Biochemist: What is the target, and where does the binder sit?

Structural biologist: It is GltR, a helix-turn-helix transcriptional regulator from Rhodobacterales, possibly just one domain of it. A nanobody binds in the model across a loop and the neighbouring helices. Every structure and outcome here is a computed prediction, with no laboratory measurement behind it.

Biochemist: These are the sequences, each numbered sequentially, without an antibody numbering scheme.

Target: MDISLIKTFIEVARTGSFVAASSRLFVTQSAVSLRIQRLEDSLGHPLFIRSKAGAVLTPEGTQFERYALSLLKIWEEARQQISIPEGYTRAFYVGAEYSLWPLLGFAGWTPYRGPCPN

Starting nanobody: QVQLQESGGGLVQAGGSLRLSCAASGTDFRFSSWGWYRQAPGKERELVAGIQSDGDTYYADSVKGRFTISRDNAKNTVYLQMNSLKPEDTAVYYCAVKEEGGYVLRGSPIYWGQGTQVTVSS

Computed backbone of the complex, before any changes:
């Protein structure tokens, strides 16, 4: 599953328009349509109904939206966490006396006193 | 404060080339999506090219094979290489960047440049 499908779903849901979503994503309208089709195929349900007023969520689309937002939140948090330089910034900011992650040295060390993971 | 500065526009003969640049200041957009739009007199603004945070690119049919979007994250800058220019490419060109993140709490903000004129003479 490509996270761009989830981002595209959220943009269409929020704007109510495939055209408006394409503008906000800096992609073509055909790319938006393809991404939505791929997501719907993967889930086995249509997520949007197209009408003269634009794009409206199906009941399945409304249900999926909550999960889609959760997926994006986790993705954003993960990307932010792995961008922190290992060993330097984390030791300095996170409480150096306890901040030994992601140090795998614990697999080869058995401290007798006081390692307190934070 | 975020600011986008376009440069590289101008007058060029049909068949010629130009390279547009758009440098951002005020924040780092290395994990963001960028776009180039254009607006000719009497027409609506249209997407010319886009580049996603993962490097995927998208082009309007009218420019495929002639234009190339690229970026340099170290310089916080996006480029548009325009080759085989036609009089129909005459427009004001705008860069845009969409901030990565914020999807849960608010929509991602979009920042726009002031535009740079490209004129292609026949």
């Amino acid at each position: 599953m490509d996270i761009s499908l989830i981002k595209t779903f959220i943009e269409v849901a929020r704007t109510g328009s495939f055209v408006a979503a394409s503008s906000r994503l800096f992609v073509t309208q055909s790319a938006v349509s393809l991404r939505i089709q791929r997501l719907e195929d993967s889930l086995g349900h249509p997520l949007f109904i197209r009408s003269k007023a634009g794009a409206v969520l199906t009941p399945e689309g409304t249900q999926f939206e909550r999960y889609a937002l959760s997926l994006l939140k986790i993705w954003e948090e993960a990307r932010q966490q792995i961008s922190i330089p290992e060993g330097y910034t984390r030791a300095f900011y996170v409480g150096a006396e306890y901040s030994l992650w992601p140090l795998l040295g614990f697999a080869g060390w058995t401290p007798y006193r006081g390692p307190c993971p934070n | 404060q975020v600011q986008l500065q376009e440069s590289g526009g101008g007058l060029v003969q049909a068949g010629g080339s130009l390279r547009l640049s758009c440098a951002a200041s005020g924040t780092d957009f290395r994990f963001s999506s960028w776009g180039w739009y254009r607006q000719a007199p009497g027409k609506e603004r249209e997407l010319v090219a886009g580049i996603q945070s993962d490097g995927d690119t998208y082009y309007a049919d009218s420019v495929k094979g002639r234009f190339t979007i690229s970026r340099d994250n170290a310089k916080n800058t996006v480029y548009l290489q325009m080759n085989s220019l036609k009089p129909e490419d005459t427009a004001v060109y705008y860069c845009a960047v969409k901030e990565e993140g914020g999807y849960v709490l608010r929509g991602s903000p979009i920042y726009w440049g002031q535009g740079t004129q490209v004129t292609v003479s026949s």

What does the initial interface look like?

Structural biologist: The target's loop residue Phe26 lies among the binder's Ser33, Tyr37, Leu47, Ala96, Lys98 and Ile110. Nearby, the target presents basic side chains, including Lys7, Arg24, Arg35 and Arg79. Each step edits the parent sequence, meaning the best design up to that point.

Biochemist: We begin with G35N in CDR1 and Y59F in CDR2. What happens?

Structural biologist: A large predicted loss. Gly35 grazes the target's Phe26 and Tyr59 grazes its Thr28, but the variant cannot be placed reliably. Asparagine may crowd the space beside Phe26, though the effect of losing the tyrosine hydroxyl cannot be separated out.

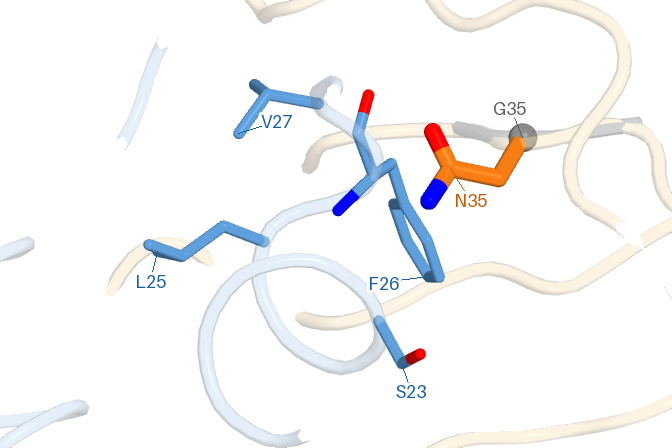
G35N is overlaid on the parent's pose near target Ser23, Leu25, Phe26 and Val27, with the old residue gray, the new one orange and target residues blue. In every panel, a dashed line is a polar contact in that particular model; the discussion ignores those that don't recur across predictions.

Biochemist: What about I110T, in CDR3?

Structural biologist: Predicted affinity falls sharply. Ile110 rests against the target's Arg24 and Phe26, and with threonine no dependable binding mode emerges. A smaller, more polar side chain probably covers the aromatic ring poorly.

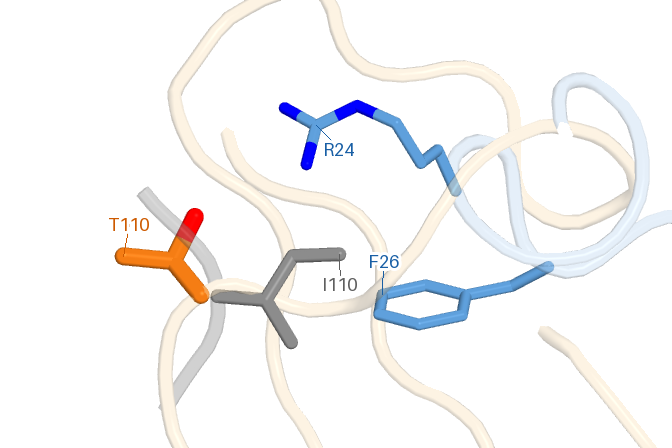
I110T is overlaid on the parent's pose beside target Arg24 and Phe26.

Biochemist: And G50D with Q52W, both in CDR2?

Structural biologist: The pair comes out far behind in the prediction. Gly50 skims the target's Phe26, and Gln52 hydrogen-bonds to the backbone of its Leu25. The variant's placement is uncertain. A carboxylate beside the ring or an oversized indole could each be responsible.

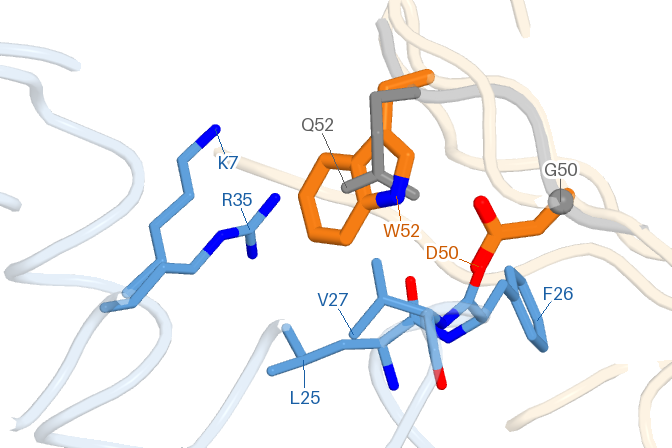
Q52W and G50D are overlaid on the parent's pose near target Lys7, Leu25, Phe26, Val27 and Arg35.

Biochemist: How do Y58D in CDR2 and K98R in CDR3 fare together?

Structural biologist: They bring a large predicted gain and enter the parent sequence. Tyr58 lies against the target's Val27 and Ala31 and hydrogen-bonds to Arg35. Asp58 keeps Val27 and hydrogen-bonds to Thr28, backbone included, while the binder's Asp56 gains a salt bridge with Arg35.

Arg98 retains lysine's contact with the target's Arg24 and Phe26, adding a salt bridge to Glu11 and a hydrogen bond to the Arg24 backbone. Its broad guanidinium group may repay the cost of sitting near Arg24's positive charge, but neither edit can take sole credit.

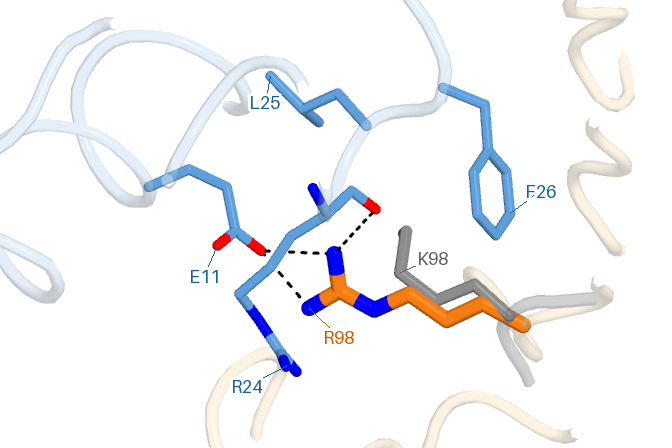
K98R is shown with the parent laid onto the new pose, near target Glu11, Arg24, Leu25 and Phe26.

Biochemist: Suppose D58Y restores the tyrosine, alongside P109E in CDR3?

Structural biologist: That is expected to hurt. Tyr58 recovers its earlier contacts but gives up the hydrogen bonds to the target's Thr28, and the binder's Asp56 loses Arg35. Position 109 has no consistent partner either way. This suggests aspartate suits position 58, although removing the proline could also affect CDR3's shape.

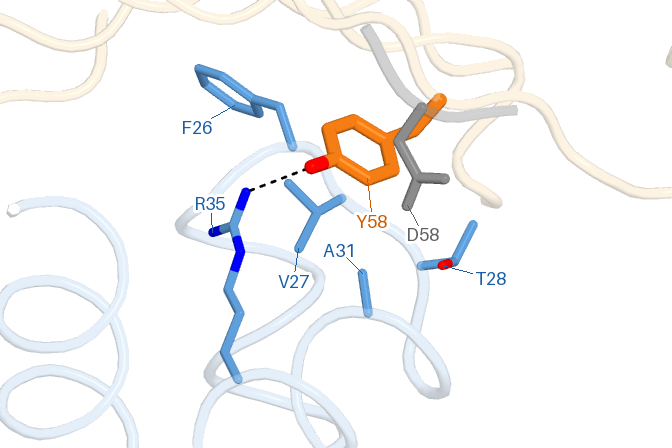
D58Y is shown with target Phe26, Val27, Thr28, Ala31 and Arg35.

Biochemist: What does G35P do by itself?

Structural biologist: It lowers predicted affinity steeply. Proline presses against the target's Phe26, which glycine only brushes, and the binder shifts. Its Ala96 loses Phe26, Tyr37 loses a hydrogen bond to the Ser23 backbone, and Arg98 loses Glu11. As with asparagine, there may be no room for a side chain, and proline also constrains the backbone.

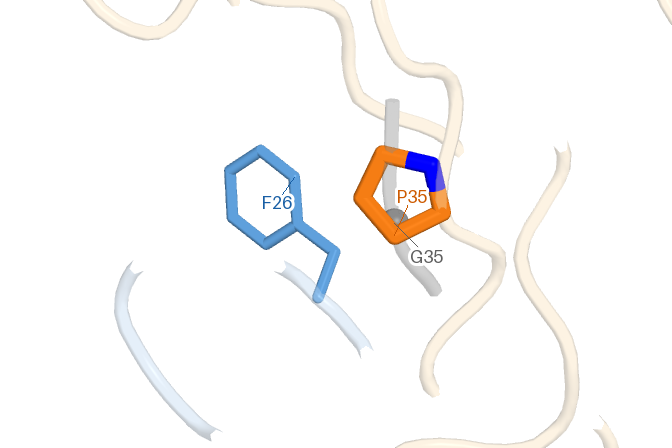
G35P is shown beside target Phe26.

Biochemist: Next is F31L, in CDR1.

Structural biologist: The result is a predicted loss. Phe31 leans on the target's Arg79, while leucine touches both Arg79 and Gln80. Despite that wider contact, a flat aromatic ring may be the better partner for arginine.

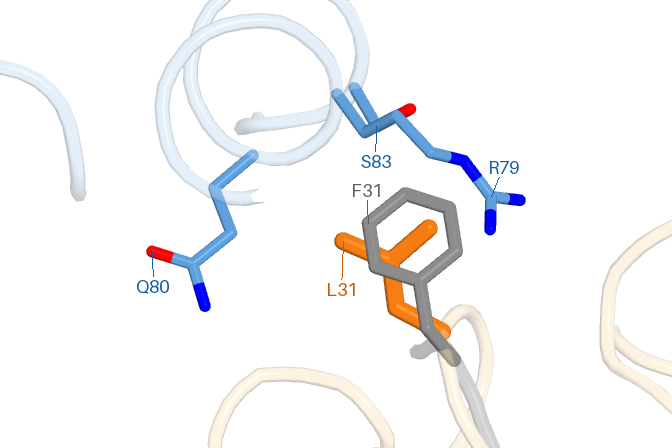
F31L is shown with target Arg79, Gln80 and Ser83.

Biochemist: How about W34M in CDR1 with E100K in CDR3?

Structural biologist: These are expected to hurt badly. Position 34 hardly meets the target's Phe26 with either residue. Glu100, however, forms salt bridges with its Lys7 and Arg79, whereas Lys100 merely grazes Glu76 and Gln80. Charge reversal is a likely cause, but replacing the tryptophan might also disturb the nanobody's core.

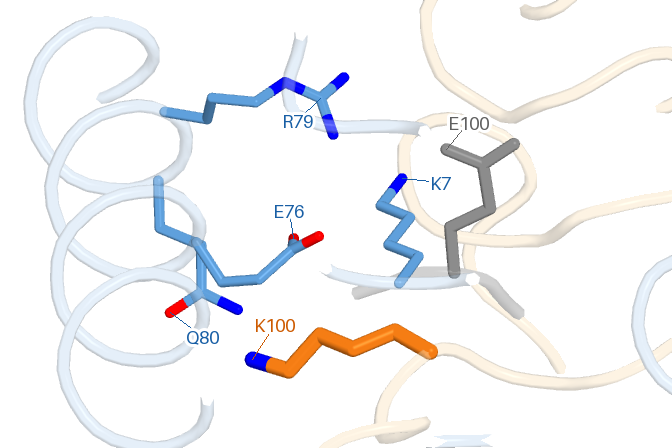
E100K is shown with target Lys7, Glu76, Arg79 and Gln80.

Biochemist: And G102Y, in CDR3?

Structural biologist: Predicted affinity is essentially unchanged, so the parent stays. Glycine just reaches the target's Glu76, while tyrosine lies against Leu69, Leu72 and Lys73. The binder's Tyr37 loses its hydrogen bond to the Ser23 backbone, perhaps offsetting the added packing.

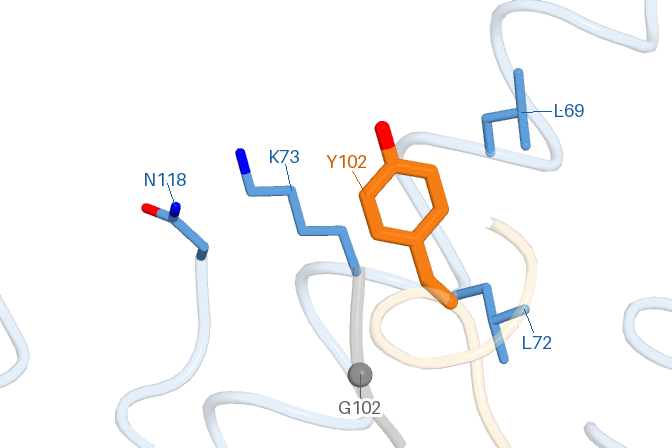
G102Y is shown with the parent laid onto the new pose, near target Leu69, Leu72, Lys73 and Asn118.

Biochemist: What comes of Y59T in CDR2 plus L105Y in CDR3?

Structural biologist: They come out level in the prediction. Position 59 remains marginal to the target's Thr28. Leu105 contacts its Leu72, whereas Tyr105 only skims Arg14, and the binder's Asp56 loses Arg35. The contacts don't explain why these losses cost so little.

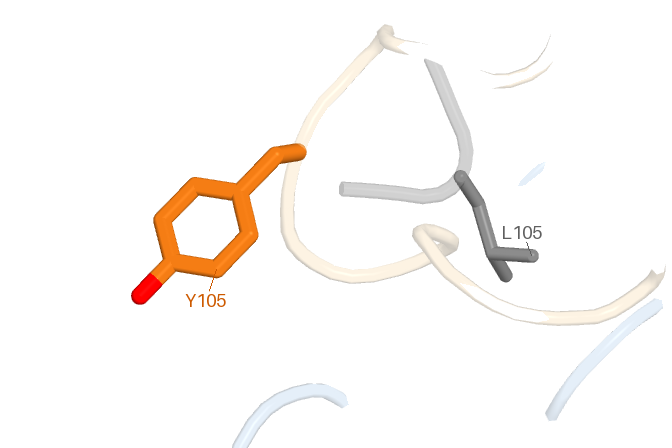
L105Y is shown with the parent laid onto the new pose and no target residue close enough to draw.

Biochemist: Then S33N in CDR1 with S53R in CDR2?

Structural biologist: The predicted loss is large. Asn33 touches the target's Phe26, as serine does. Ser53 hydrogen-bonds to its Arg79, and Arg53 instead puts a positive charge beside it. The binder's Phe31 also loses Arg79, and Asp56 loses Arg35. Repulsion is plausible, though crowding by Asn33 could contribute.

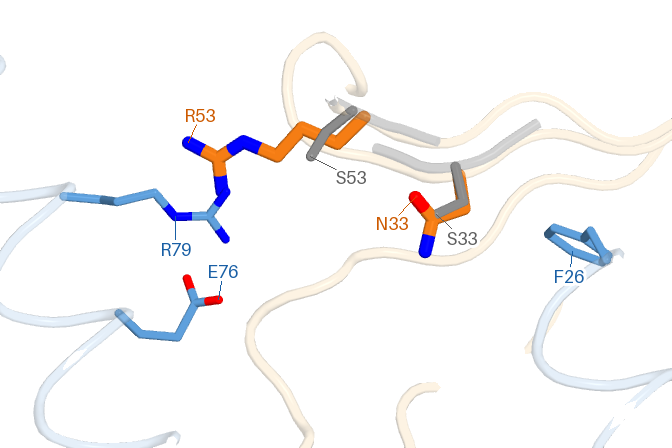
S53R and S33N are shown with target Phe26, Glu76 and Arg79.

Biochemist: Does V97M, at the base of CDR3, matter?

Structural biologist: It makes no appreciable predicted difference. Valine and methionine both make only glancing contact with the target's Phe26, so the extra length apparently finds nothing to engage.

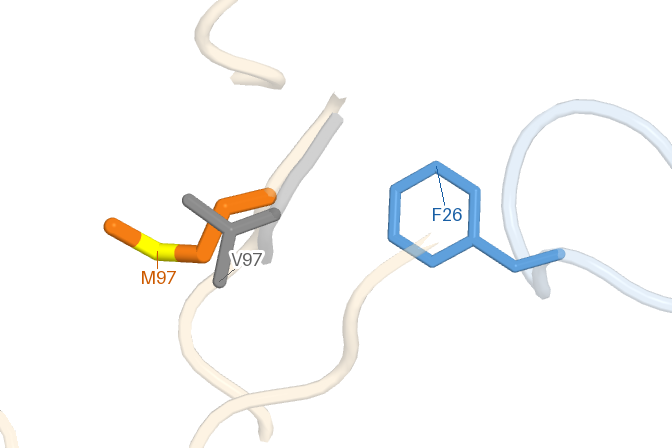
V97M is shown near target Phe26.

Biochemist: What about Y103D, further along that loop?

Structural biologist: Predicted affinity holds steady. In this parent, Tyr103 only brushes the target's Glu76, and aspartate has no lasting partner. The binder's Arg98 loses its packing against Arg24, with little apparent cost. The ring seems dispensable here.

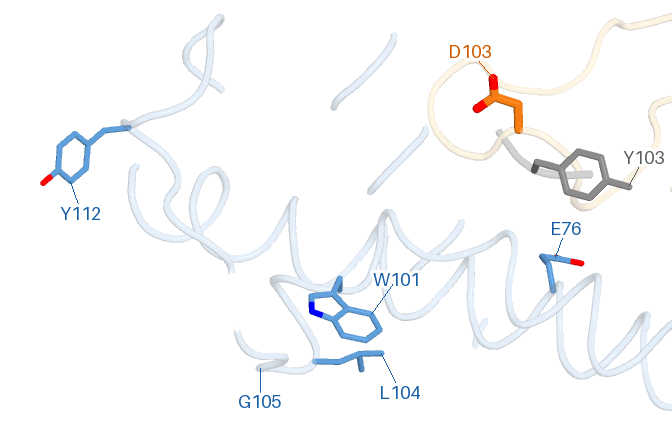
Y103D is shown with the target's Glu76, Trp101, Leu104, Gly105 and Tyr112.

Biochemist: Back in CDR2, what does Q52D do?

Structural biologist: Predicted affinity rises, and the edit joins the parent sequence. Glutamine's hydrogen bond to the target's Leu25 backbone gives way to a salt bridge with Lys7. The binder's Ser53 and Asp54 also engage Lys7, and Asp54 hydrogen-bonds to Trp75. This polar network seems to outweigh Tyr37's lost bond to Ser23 and Ile110's lost contact with Arg24.

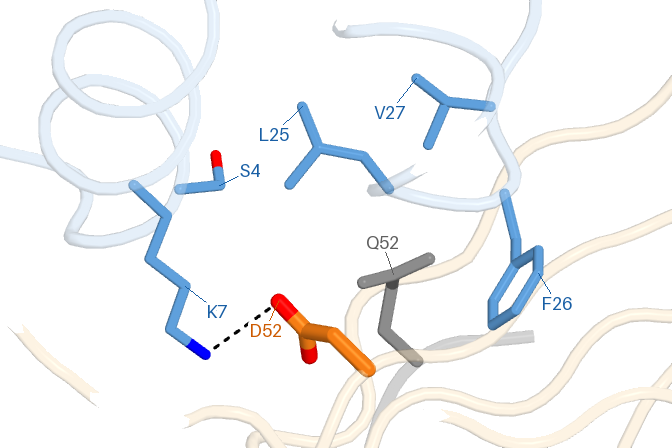
Q52D is shown with target Ser4, Lys7, Leu25, Phe26 and Val27.

Biochemist: And G102Y on this parent?

Structural biologist: Now it comes out ahead in the prediction and is kept. Gly102's backbone hydrogen-bonds to the target's Arg14. Tyr102 instead lies against Leu69, Leu72 and Lys73, with a backbone hydrogen bond to Glu76. The binder's Phe31 gains contact with Glu76 and Ser53 a backbone bond to Arg79, while Asp58 loses some packing against Thr28.

The parent differs from the earlier attempt only by Asp52, so the ring's value appears to depend on that background. The Tyr37 bond lost last time is already absent, which may be part of the reason.

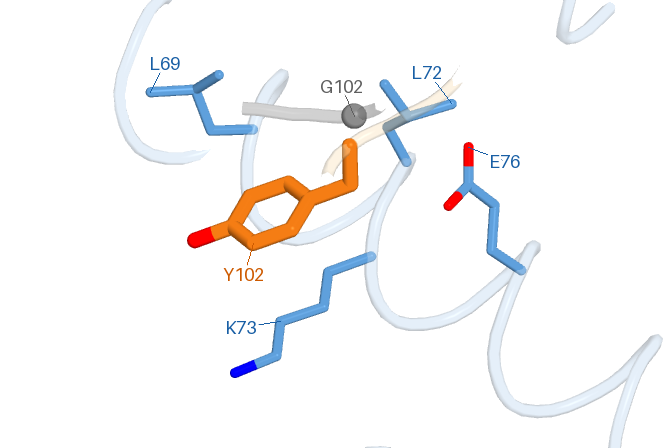
G102Y is shown with target Leu69, Leu72, Lys73 and Glu76.

Biochemist: What follows from D54E, in CDR2?

Structural biologist: The variant falls behind in the prediction. Glutamate keeps aspartate's salt bridges to the target's Lys7 and Arg79 and its hydrogen bond to Trp75, and adds packing against Ile3 and Arg79. The binder's Asp52 and Asp56 gain bonds to Ser4, but Asp56 loses Arg35 and Phe31 loses Glu76. The longer side chain may displace its neighbours from better arrangements.

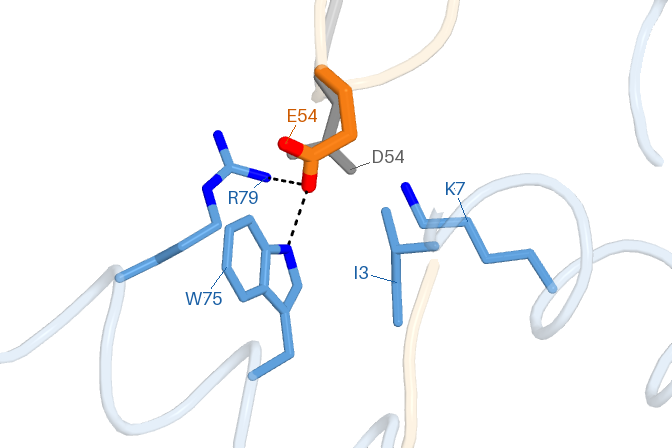
D54E is shown with target Ile3, Lys7, Trp75 and Arg79.

Biochemist: And S108P, in CDR3?

Structural biologist: Predicted affinity drops substantially. The backbone hydrogen bond to the target's Arg24 survives, but the binder's Phe31 loses Glu76 and Tyr102 loses Leu69. Proline may distort the loop, though the contacts alone hardly explain so large a fall.

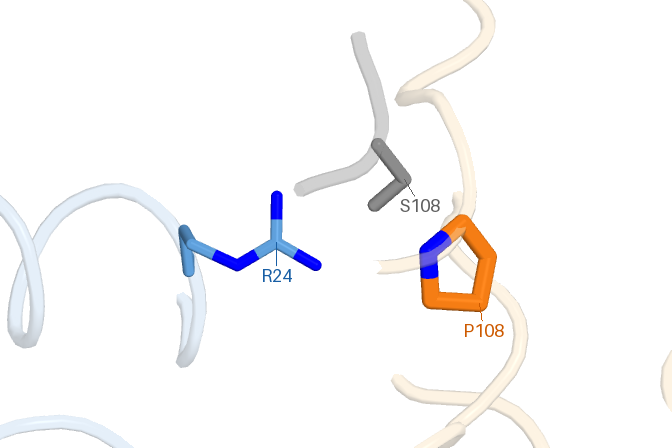
S108P is shown beside target Arg24.

Biochemist: Which design is best overall?

Structural biologist: The one carrying Q52D, Y58D, K98R and G102Y. It comes out far ahead of the start in the prediction, with a confidently modelled interface.

Final nanobody: QVQLQESGGGLVQAGGSLRLSCAASGTDFRFSSWGWYRQAPGKERELVAGIDSDGDTDYADSVKGRFTISRDNAKNTVYLQMNSLKPEDTAVYYCAVREEGYYVLRGSPIYWGQGTQVTVSS

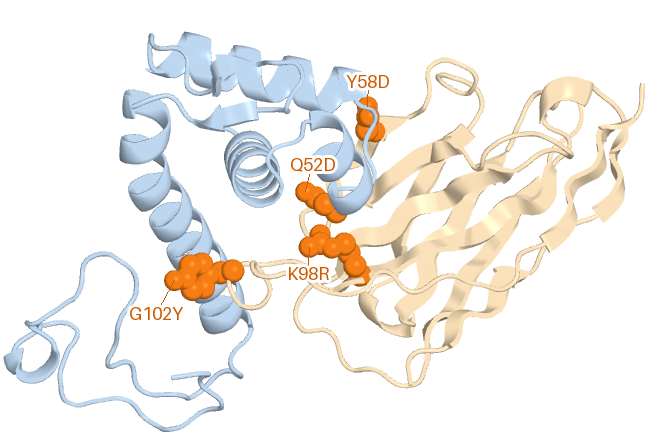
The whole final complex shows the target in pale blue, the binder in pale orange and side chains that differ from the start as orange spheres.

Biochemist: So what does this target want from a binder?

Structural biologist: The predictions favor a snug enclosure for the target's Phe26, built from the binder's Ser33, Tyr37, Leu47, Ala96, Arg98 and Ile110. Position 110 does best staying hydrophobic, and position 35 staying glycine.

They also favor acidic side chains facing the target's basic ones: Asp52, Asp54 and Glu100 around Lys7, Asp54 also reaching Arg79, and Asp56 at Arg35. Asp58 hydrogen-bonds to the target's Thr28 and Arg98 pairs with its Glu11, a combination whose predicted benefit is shared. Aromatic rings suit position 31, against the target's Arg79, and, once Asp52 is present, position 102, against its Leu69, Leu72 and Lys73. Binder positions 59, 97, 103 and 105 appear more forgiving.

The predictions argue against proline at 35 or 108 and against lengthening Asp54. Less certainly, because those edits come in pairs, they disfavor positive charge at 53 or 100 and extra bulk at 50 or 52. Added contacts alone are a poor guide here, since several variants gain them and still lose predicted affinity.